# Antibody Fv variants against a Flavobacteriales glycine cleavage system H protein

A loop tryptophan, lying beside a set of strands bearing both hydrophobic and charged side chains, marked the site studied here. The target was the glycine cleavage system H protein from Flavobacteriales (possibly a single domain of it), and the binder was an antibody Fv. Every gain, loss and tie below, like every structure, was computed rather than measured.

Target sequence: MLIPKNHYYTENHLWLRKIGLYDFCVGITDFAQKEIGEIHLVEYMRQESIIGKENHFGAIHGINKTFSLVAPCEFQIVEMNENVAVKPSHINTDPYNSWFFILSTHISTNEFLTCEEYLQITK

Starting Fv: VH: QVQLQQSGPRLVRPSQTLSLTCAISGDLVLTDRSAWSWIRQSPSRGLEWLGRTVYFSQWTNKYAVSVESRITVNPDTSRNQFTLQLNSVTPEDTALYYCARMSLDEDKPFYFDYWGQGTLVTVSS VL: QSALTQPASVSGSPGQSITISCTGTSSVEFFFNRVHWYQQHPDKAPKVLLYEVSKRPSGVSSRFSGSKSGNTASLTISGLQAEDQADYHCQSYVNFLVAVFGGGTKLTVL

Co-folded model of the target and the binder:
């Protein structure tokens, strides 16, 4: 199971790669894409001013199941990756470079799991 | 040390395409640690951000609403540069054009830390 | 109309303090903690003076300070000197890496 050390994680199997003081590229983990199977559609709400912690904001549809996207913190979606919409199966082959969107948040990274903490929840 | 060196024509006729080039030294255009922008300045509008390109596993571009139908910003990884193309220019596009870098360091704020020398472009018959 | 509004000009005498305002519309509200200030001398490119409201890059005098209240950021220059005569621009974002500048303020030192 590949779990990059330079990423943050959530209990809902999102990865976050920090790209600025408040800004993160976001995708789903290798663990999650294996559970979902071949992905054919990614849906999420775009034009929210602020999305609250634990709110559902989208879904990922694969051959094995539909995966609900749950907000790991209060955030705003500030950029969407249109290439993932065109070729969603790339998430299955390259999950840690296939970011869905960029979020901006004022929430501390202490609210996210480290690689080591995430490994424990996937056992 | 990052340096941005601009080149391109200083006079363009109305309805033609304005093309400018920004050559980069001390950094790579192909990086997820920098965004590459064009900014212009005129007495009537002050500084006006026009657009940027940035590489987040793939190139992503955003443009100012005021020019988005006419503008393209293109990276050129083989020459380590990026270009501005602004189509169908009018005298209102007369301005001093700058290229600029914005650092995308995870531990640093985003601001324009390096600027080109500026190219004054006149759009006139 | 820009999403950031600055006074067109301000003046002061050597040794005085002056303040330049930058007021944002609702379109910059989420990003307004990322307000930056640039100083631009004649025939030069702008150069960052303050970032994130009040933080100074290395080499910028402590005579330059910044603050924010609601959607208005302020640049204060204390102990005005002749070399402070320049244009001053505020900058923020309407979206991720989608920048917006104020109209600029010309500071004249009398």
């Amino acid at each position: 199971m590949l779990i990059p050390k330079n990423h943050y994680y959530t209990e809902n199997h999102l990865w976050l790669r920090k790209i600025g003081l408040y800004d993160f590229c976001v995708g789903i983990t290798d663990f999650a894409q294996k559970e979902i199977g071949e992905i054919h559609l990614v849906e999420y709400m775009r034009q929210e001013s602020i999305i609250g912690k634990e709110n559902h904001f989208g879904a990922i549809h694969g051959i094995n199941k539909t995966f609900s996207l749950v907000a790991p913190c209060e955030f705003q979606i500030v950029e969407m990756n249109e290439n993932v919409a065109v070729k969603p199966s790339h998430i299955n082959t390259d999950p840690y470079n296939s970011w869905f969107f960029i979020l901006s948040t004022h929430i501390s990274t202490n609210e996210f799991l480290t690689c080591e903490e995430y490994l424990q929840i996937t056992k | 040390q990052v340096q941005l060196q601009q080149s391109g024509p200083r006079l363009v006729r109305p309805s033609q395409t304005l093309s400018l080039t920004c050559a980069i030294s001390g950094d790579l255009v192909l990086t997820d640690r920098s965004a590459w922008s064009w900014i212009r300045q005129s007495p009537s509008r002050g500084l006006e951000w026009l657009g940027r390109t940035v590489y987040f596993s793939q190139w992503t571009n955003k443009y100012a609403v005021s020019v988005e139908s006419r503008i393209t910003v293109n990276p050129d990884t083989s020459r380590n540069q990026f270009t501005l193309q602004l189509n169908s220019v009018t005298p209102e596009d007369t301005a001093l054009y700058y290229c600029a870098r914005m650092s995308l360091d995870e531990d640093k704020p985003f601001y324009f830390d390096y600027w080109g020398q500026g190219t004054l472009v006149t759009v006139s018959s | 109309q820009s999403a950031l509004t600055q006074p067109a000009s301000v003046s002061g005498s050597p040794g005085q303090s002056i303040t330049i305002s930058c007021t944002g519309t609702s379109s910059v509200e989420f990003f307004f903690n990322r307000v930056h200030w640039y100083q631009q001398h004649p025939d030069k490119a702008p150069k960052v003076l303050l970032y994130e409201v009040s933080k100074r890059p290395s080499g910028v005098s402590s005579r330059f300070s910044g603050s924010k209240s609601g959607n208005t950021a302020s640049l204060t220059i204390s102990g005005l000197q002749a070399e402070d005569q320049a244009d001053y621009h505020c900058q923020s974002y309407v979206n991720f890496l989608v920048a917006v500048f104020g109209g600029g303020t010309k500071l004249t030192v009398l």

Numbering runs sequentially along each chain and follows no antibody scheme. Binder residues are marked heavy-chain or light-chain. Each mutant was made from, and compared with, the current lead, which at first was the starting Fv.

Mutant 1. Light-chain Phe30Tyr added a hydroxyl to a CDR-L1 ring that rested against target Gln76 and Ser104. The mutant was far less likely to bind, by the model. No reliable binding arrangement emerged, so the cause was uncertain, though the hydroxyl may have lacked room or a hydrogen-bond partner.

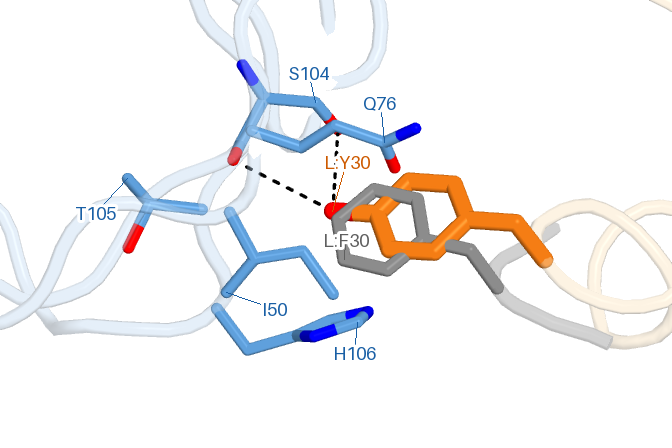
Light-chain Phe30Tyr, with the old side chain in gray, the new one in orange, and target Ile50, Gln76, Ser104, Thr105 and His106 in blue. Each close-up shows one of several predicted models, with close polar atoms joined by dashes; the text goes by what most predictions agree on, which may be fewer bonds.

Mutant 2. Light-chain Asn95Leu replaced a CDR-L3 amide that only grazed target Val78 with a hydrophobic side chain of similar size. The calculation strongly disfavored it. The Fv could not be placed on the target with confidence, leaving no contacts to explain the result.

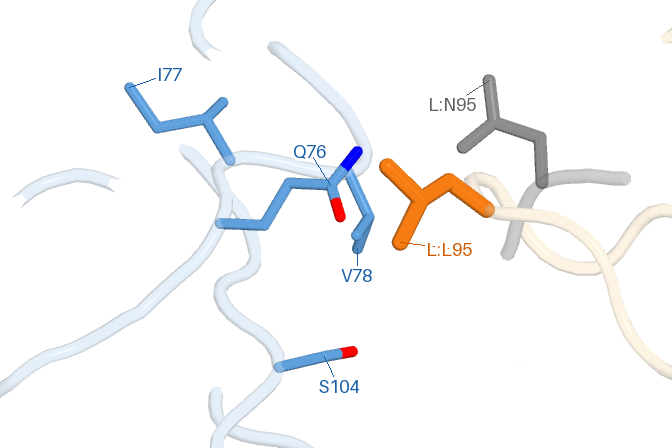
Light-chain Asn95Leu, overlaid on the earlier design's pose, near target Gln76, Ile77, Val78 and Ser104.

Mutant 3. Heavy-chain Lys108Met + light-chain Asn95Ile changed residues in CDR-H3 and CDR-L3 that brushed target Leu21 and Val78, respectively. The pair came out far behind in the prediction, without a trustworthy pose. Both mutations traded a polar side chain for a nonpolar one, and their effects could not be separated.

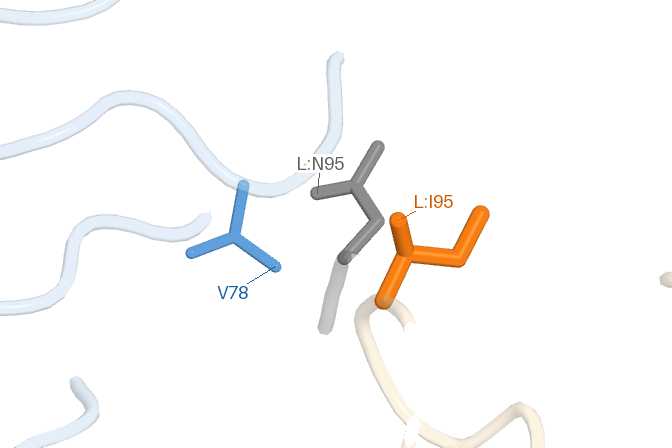
Light-chain Asn95Ile beside target Val78.

Mutant 4. Heavy-chain Ser57Tyr put a large ring in CDR-H2, where serine had lain against target Asn97. This was a poorer predicted binder. The tyrosine kept that contact and hydrogen-bonded to target Asp94, while light-chain Phe96 reached target Glu79. However, heavy-chain Thr60 and Lys62 lost their packing against target Trp99 and Glu79, respectively, suggesting that fitting in the ring disturbed its neighbors.

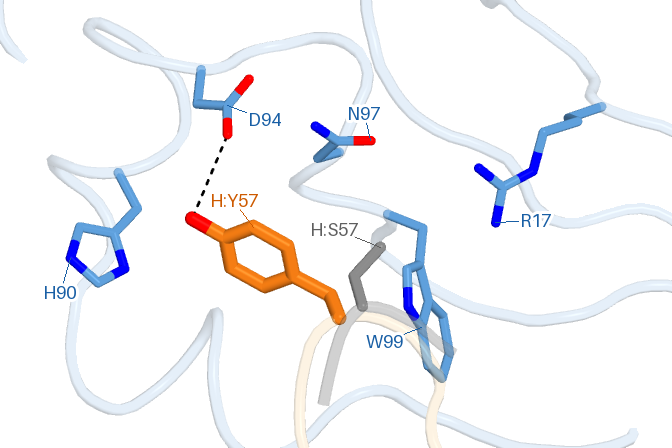
Heavy-chain Ser57Tyr among target Arg17, His90, Asp94, Asn97 and Trp99.

Mutant 5. Heavy-chain Phe56Thr altered a CDR-H2 residue that nestled against target Ile19, Trp99 and Ile102 and made a backbone hydrogen bond to the tryptophan. The modelled interaction got much weaker, and no dependable complex was obtained. Threonine was probably too short and polar to cover this hydrophobic patch.

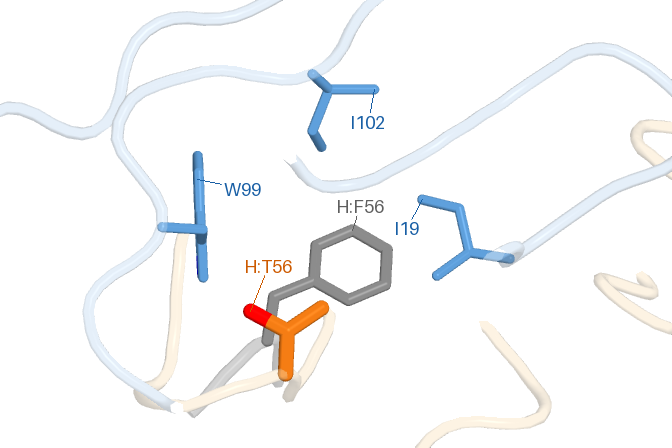
Heavy-chain Phe56Thr, superimposed on the earlier design's pose, with target Ile19, Trp99 and Ile102.

Mutant 6. Heavy-chain Arg52Tyr + Ser57His replaced, within CDR-H2, an arginine salt-bridged to target Glu79 and the serine next to target Asn97. By the model, binding became far less likely, and the pose was unresolved. Losing the charge pair was a plausible cause, but neither mutation was tested alone.

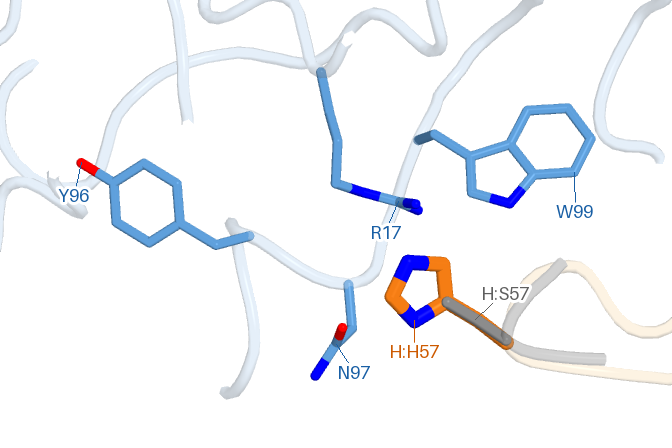
Heavy-chain Ser57His, laid over the earlier design's pose, with target Arg17, Tyr96, Asn97 and Trp99.

Mutant 7. Light-chain Phe96Val shrank a CDR-L3 side chain that touched target Ile19, Asp23, Val78 and Ile102. It came out about level in the prediction and was not kept. Valine reached only target Val78, but light-chain Phe31 now met target His106, and light-chain Arg34 hydrogen-bonded to target Ser104. These gains may have offset the loss of the ring.

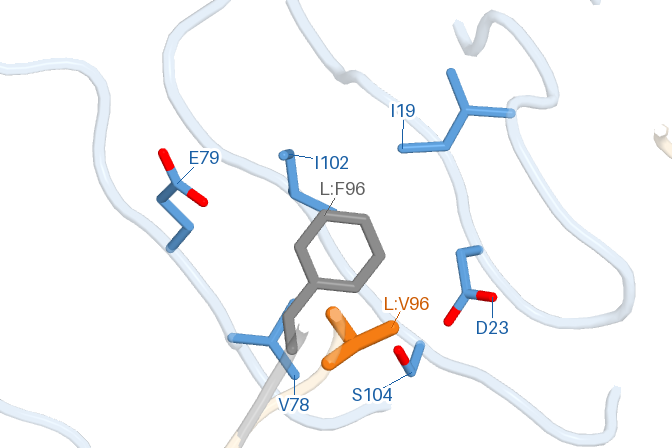
Light-chain Phe96Val with target Ile19, Asp23, Val78, Glu79, Ile102 and Ser104.

Mutant 8. Heavy-chain Ser57Val exchanged the serine beside target Asn97 for a branched, nonpolar residue. The result was a much poorer predicted binder with no convincing placement on the target. Taken with the tyrosine at this position, it suggested a need for a side chain that was both small and polar.

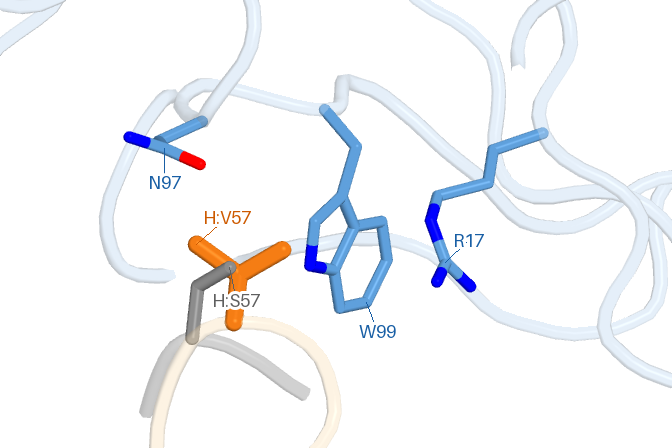
Heavy-chain Ser57Val near target Arg17, Asn97 and Trp99.

Mutant 9. Heavy-chain Lys108Ile changed the CDR-H3 lysine that made glancing contact with target Leu21. The calculation disfavored the mutant. Isoleucine found no lasting contact, and the backbone hydrogen bond between heavy-chain Glu106 and target Lys18 disappeared. Branching close to the main chain may have shifted the loop.

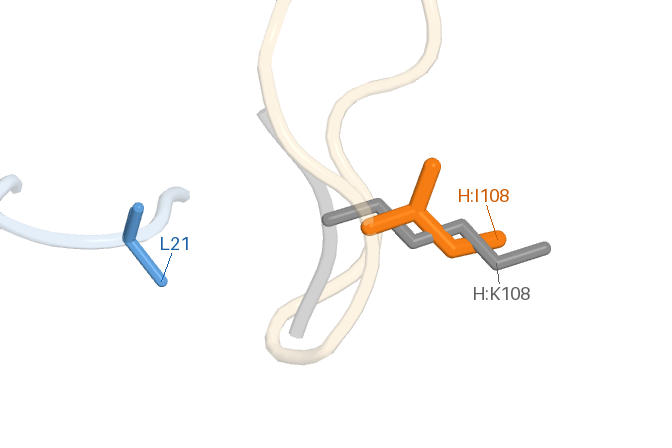
Heavy-chain Lys108Ile and target Leu21.

Mutant 10. Heavy-chain Phe110Lys placed a flexible, positive side chain where a CDR-H3 ring had covered target Gly20 and Asp23. It fell far behind in the prediction. With no reliable pose, there was no evidence of a salt bridge to the aspartate. The flat, nonpolar face of the ring probably mattered more than a possible charge pair.

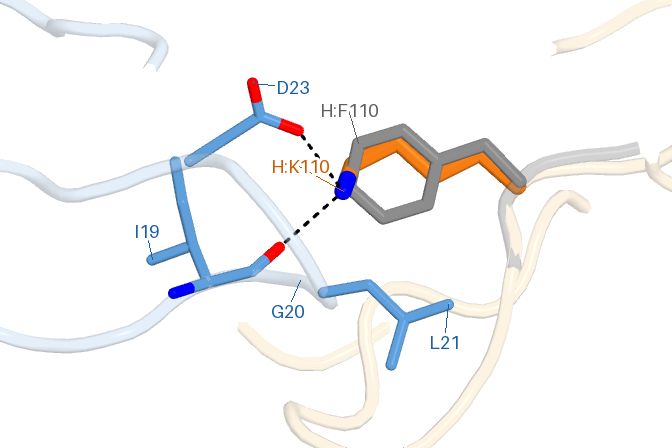
Heavy-chain Phe110Lys beside target Ile19, Gly20, Leu21 and Asp23.

Mutant 11. Heavy-chain Ser57Asp brought a negative charge to the position adjoining target Asn97. The modelled interaction weakened sharply, and the complex could not be confidently defined. Polarity alone was apparently not enough: a carboxylate is bulkier than a hydroxyl and more costly to strip of water.

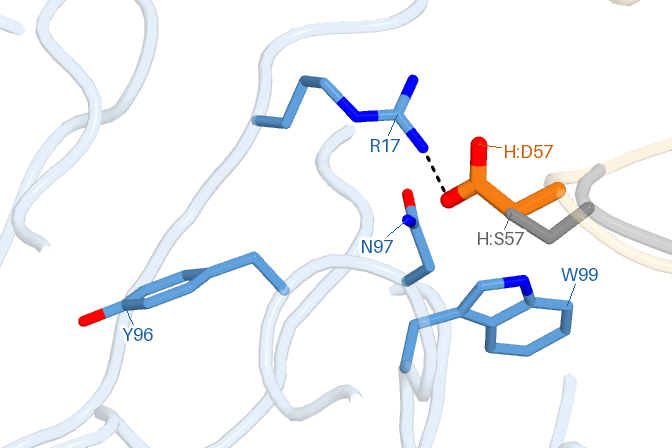
Heavy-chain Ser57Asp with target Arg17, Tyr96, Asn97 and Trp99.

Mutant 12. Heavy-chain Asp105Gly removed the side chain of a CDR-H3 residue that only skimmed target Ile19 and Gly20. The calculation strongly favored it, and it became the current lead. Glycine formed main-chain hydrogen bonds with the backbone of those same residues. Nearby, heavy-chain Lys108 paired backbone to backbone with target Leu21, and heavy-chain Glu106 hydrogen-bonded to target Tyr8. Light-chain Phe31 also picked up target His106. Being small and flexible, glycine probably let CDR-H3 settle along the target strand.

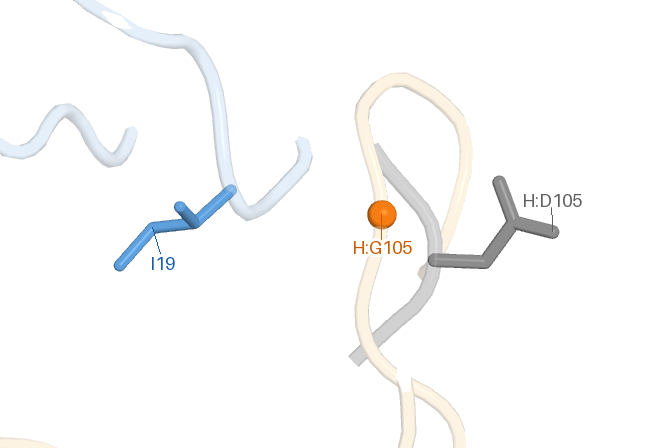
Heavy-chain Asp105Gly next to target Ile19.

Mutant 13. Heavy-chain Phe56Leu replaced the ring that, in the current lead, contacted target Ile19, Cys25, Trp99 and Ile102. This was a better predicted binder and was carried forward. Leucine still lay against target Ile19 and Trp99 and kept the backbone hydrogen bond. Light-chain Phe30 gained contact with target Gln76, as did light-chain Arg34 with target Tyr22, while light-chain Phe31 left target His106 and light-chain Phe32 left target Tyr22 and Ser104. Leucine presumably supplied hydrophobic bulk that threonine lacked, but these mixed changes did not clearly explain its advantage over phenylalanine.

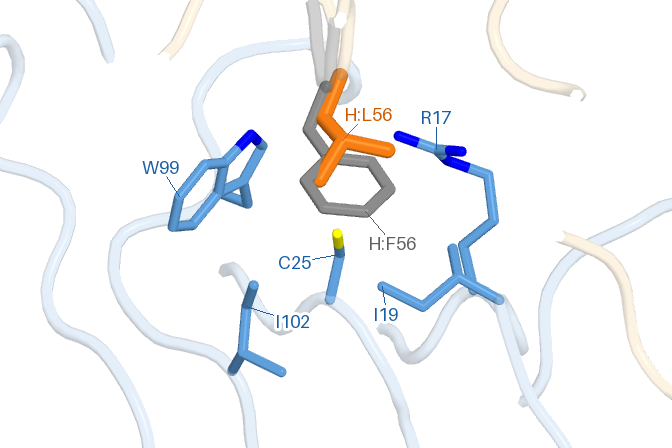
Heavy-chain Phe56Leu among target Arg17, Ile19, Cys25, Trp99 and Ile102.

Mutant 14. Heavy-chain Gln58Glu turned a CDR-H2 amide into an acid, where it had hydrogen-bonded to target Asn81 and Asn83 and leaned on the latter. The modelled interaction was essentially unchanged, so glutamine stayed. Glutamate held on to target Asn83 but lost the bond to target Asn81, which suggested that this bond contributed little.

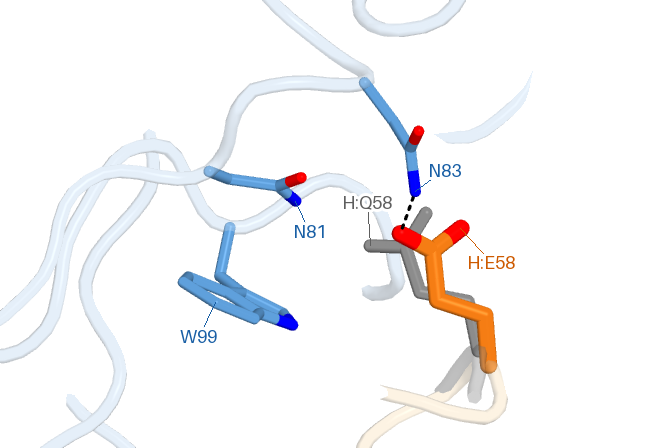
Heavy-chain Gln58Glu with target Asn81, Asn83 and Trp99.

Mutant 15. Heavy-chain Phe110Tyr added a hydroxyl to the ring now sitting against target Ile19, Gly20 and Asp23. The model rated this mutant much less likely to bind. Tyrosine hydrogen-bonded to target Asp23 and to the backbone of target Ile19 and Gly20. Yet heavy-chain Lys108 lost its backbone pairing with target Leu21, and light-chain Glu52 lost its hydrogen bond to target Tyr22. The new bonds seemed to come at the expense of the surrounding fit.

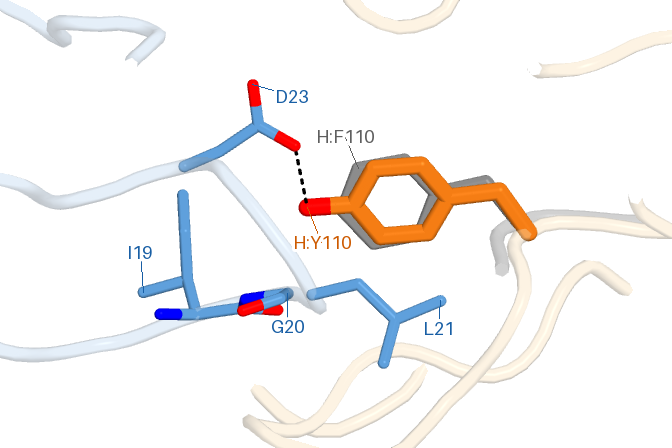
Heavy-chain Phe110Tyr near target Ile19, Gly20, Leu21 and Asp23.

Mutant 16. Heavy-chain Met102Ile + light-chain Asn95Leu changed a CDR-H3 methionine with no persistent target contact and the asparagine at the edge of target Val78. The pair came out ahead in the prediction and became the current lead. Isoleucine likewise made no steady contact, while leucine settled against target Val78, whose backbone now paired with that of light-chain Phe96. Heavy-chain Ser57 and Thr60 gained hydrogen bonds to target Asn97 and Glu79, respectively. The threonine's contact with target Trp99 was lost, as was the bond from light-chain Arg34 to target Ser104. The same leucine had been strongly disfavored in mutant 2, so its effect probably depended on the isoleucine, the mutations adopted in between, or both. Neither member of the pair could be credited alone.

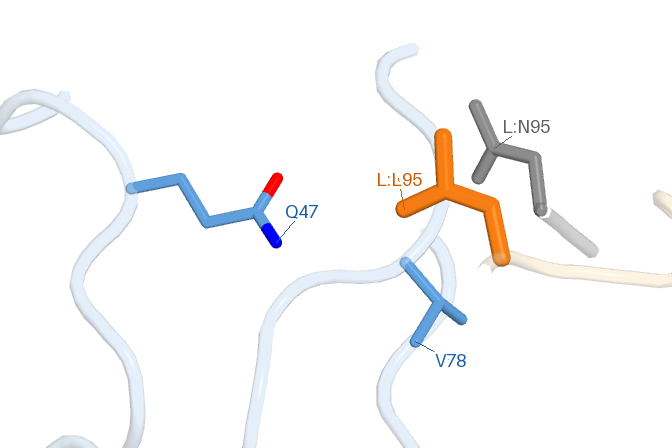
Light-chain Asn95Leu with target Gln47 and Val78.

Mutant 17. Heavy-chain Leu104Asp + light-chain Phe30Met replaced a CDR-H3 leucine that lightly touched target Ile19 and a CDR-L1 ring that by then had no stable target contact. The modelled interaction got weaker, and the pair was not kept. Neither new residue engaged the target consistently. Heavy-chain Ser57 gained a hydrogen bond to target Arg17, heavy-chain Asp107 a salt bridge to target Lys18, and heavy-chain Thr60 contact with target Trp99. Lost were the salt bridge from heavy-chain Asp32 to target Arg17 and the hydrogen bonds from heavy-chain Gly105 and Glu106 to target Ile19 and Tyr8. The added charge may have unsettled CDR-H3, although the methionine could also have contributed.

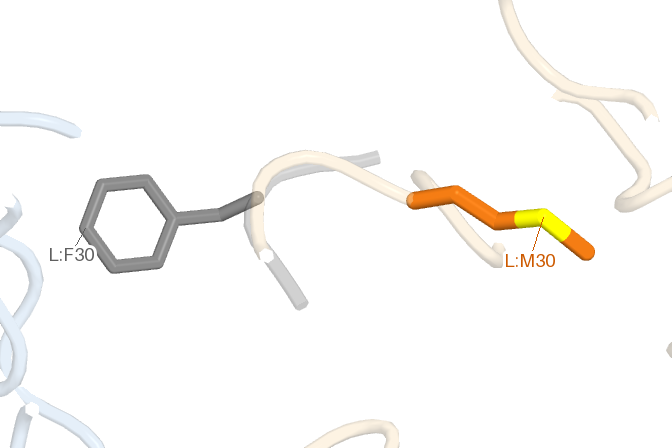
Light-chain Phe30Met, with the old binder overlaid on the new pose and no target residue near enough to draw.

Mutant 16 was the best design overall and a far better predicted binder than the starting Fv, with a confidently modelled interface. It carried heavy-chain Phe56Leu + Met102Ile + Asp105Gly and light-chain Asn95Leu.

Final Fv: VH: QVQLQQSGPRLVRPSQTLSLTCAISGDLVLTDRSAWSWIRQSPSRGLEWLGRTVYLSQWTNKYAVSVESRITVNPDTSRNQFTLQLNSVTPEDTALYYCARISLGEDKPFYFDYWGQGTLVTVSS VL: QSALTQPASVSGSPGQSITISCTGTSSVEFFFNRVHWYQQHPDKAPKVLLYEVSKRPSGVSSRFSGSKSGNTASLTISGLQAEDQADYHCQSYVLFLVAVFGGGTKLTVL

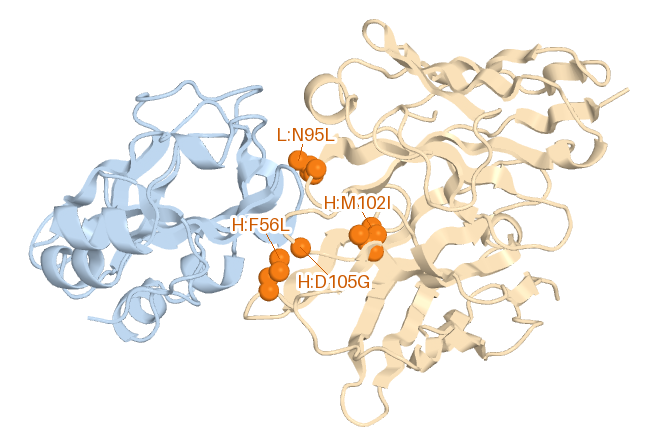
The whole final complex, with the target in pale blue, the binder in pale orange, and side chains that differ from the start as orange spheres.

Above all, the predictions favored a CDR-H3 able to pair its backbone with target Ile19, Gly20 and Leu21. That meant glycine at heavy-chain 105, alongside phenylalanine at heavy-chain 110, where both lysine and tyrosine were heavily disfavored. Against target Ile19 and Trp99, they favored a sizeable hydrophobic residue at heavy-chain 56, with leucine ahead of phenylalanine and threonine far behind. Next door, heavy-chain 57 did best as a small, neutral serine facing target Asn97.

Around this core, the best model kept salt bridges from heavy-chain Asp32, heavy-chain Arg52 and light-chain Arg34 to target Arg17, Glu79 and Asp23, respectively, though none was tested in isolation. Target Val78 was covered by hydrophobic residues at light-chain 96, where valine was tolerated, and light-chain 95, where leucine was favored only in company with the heavy-chain mutations. Heavy-chain 58 accepted either glutamine or glutamate. The predictions argued against tyrosine at light-chain 30, isoleucine at heavy-chain 108, and any trade that won new side-chain contacts at the cost of the CDR-H3 backbone hydrogen bonds.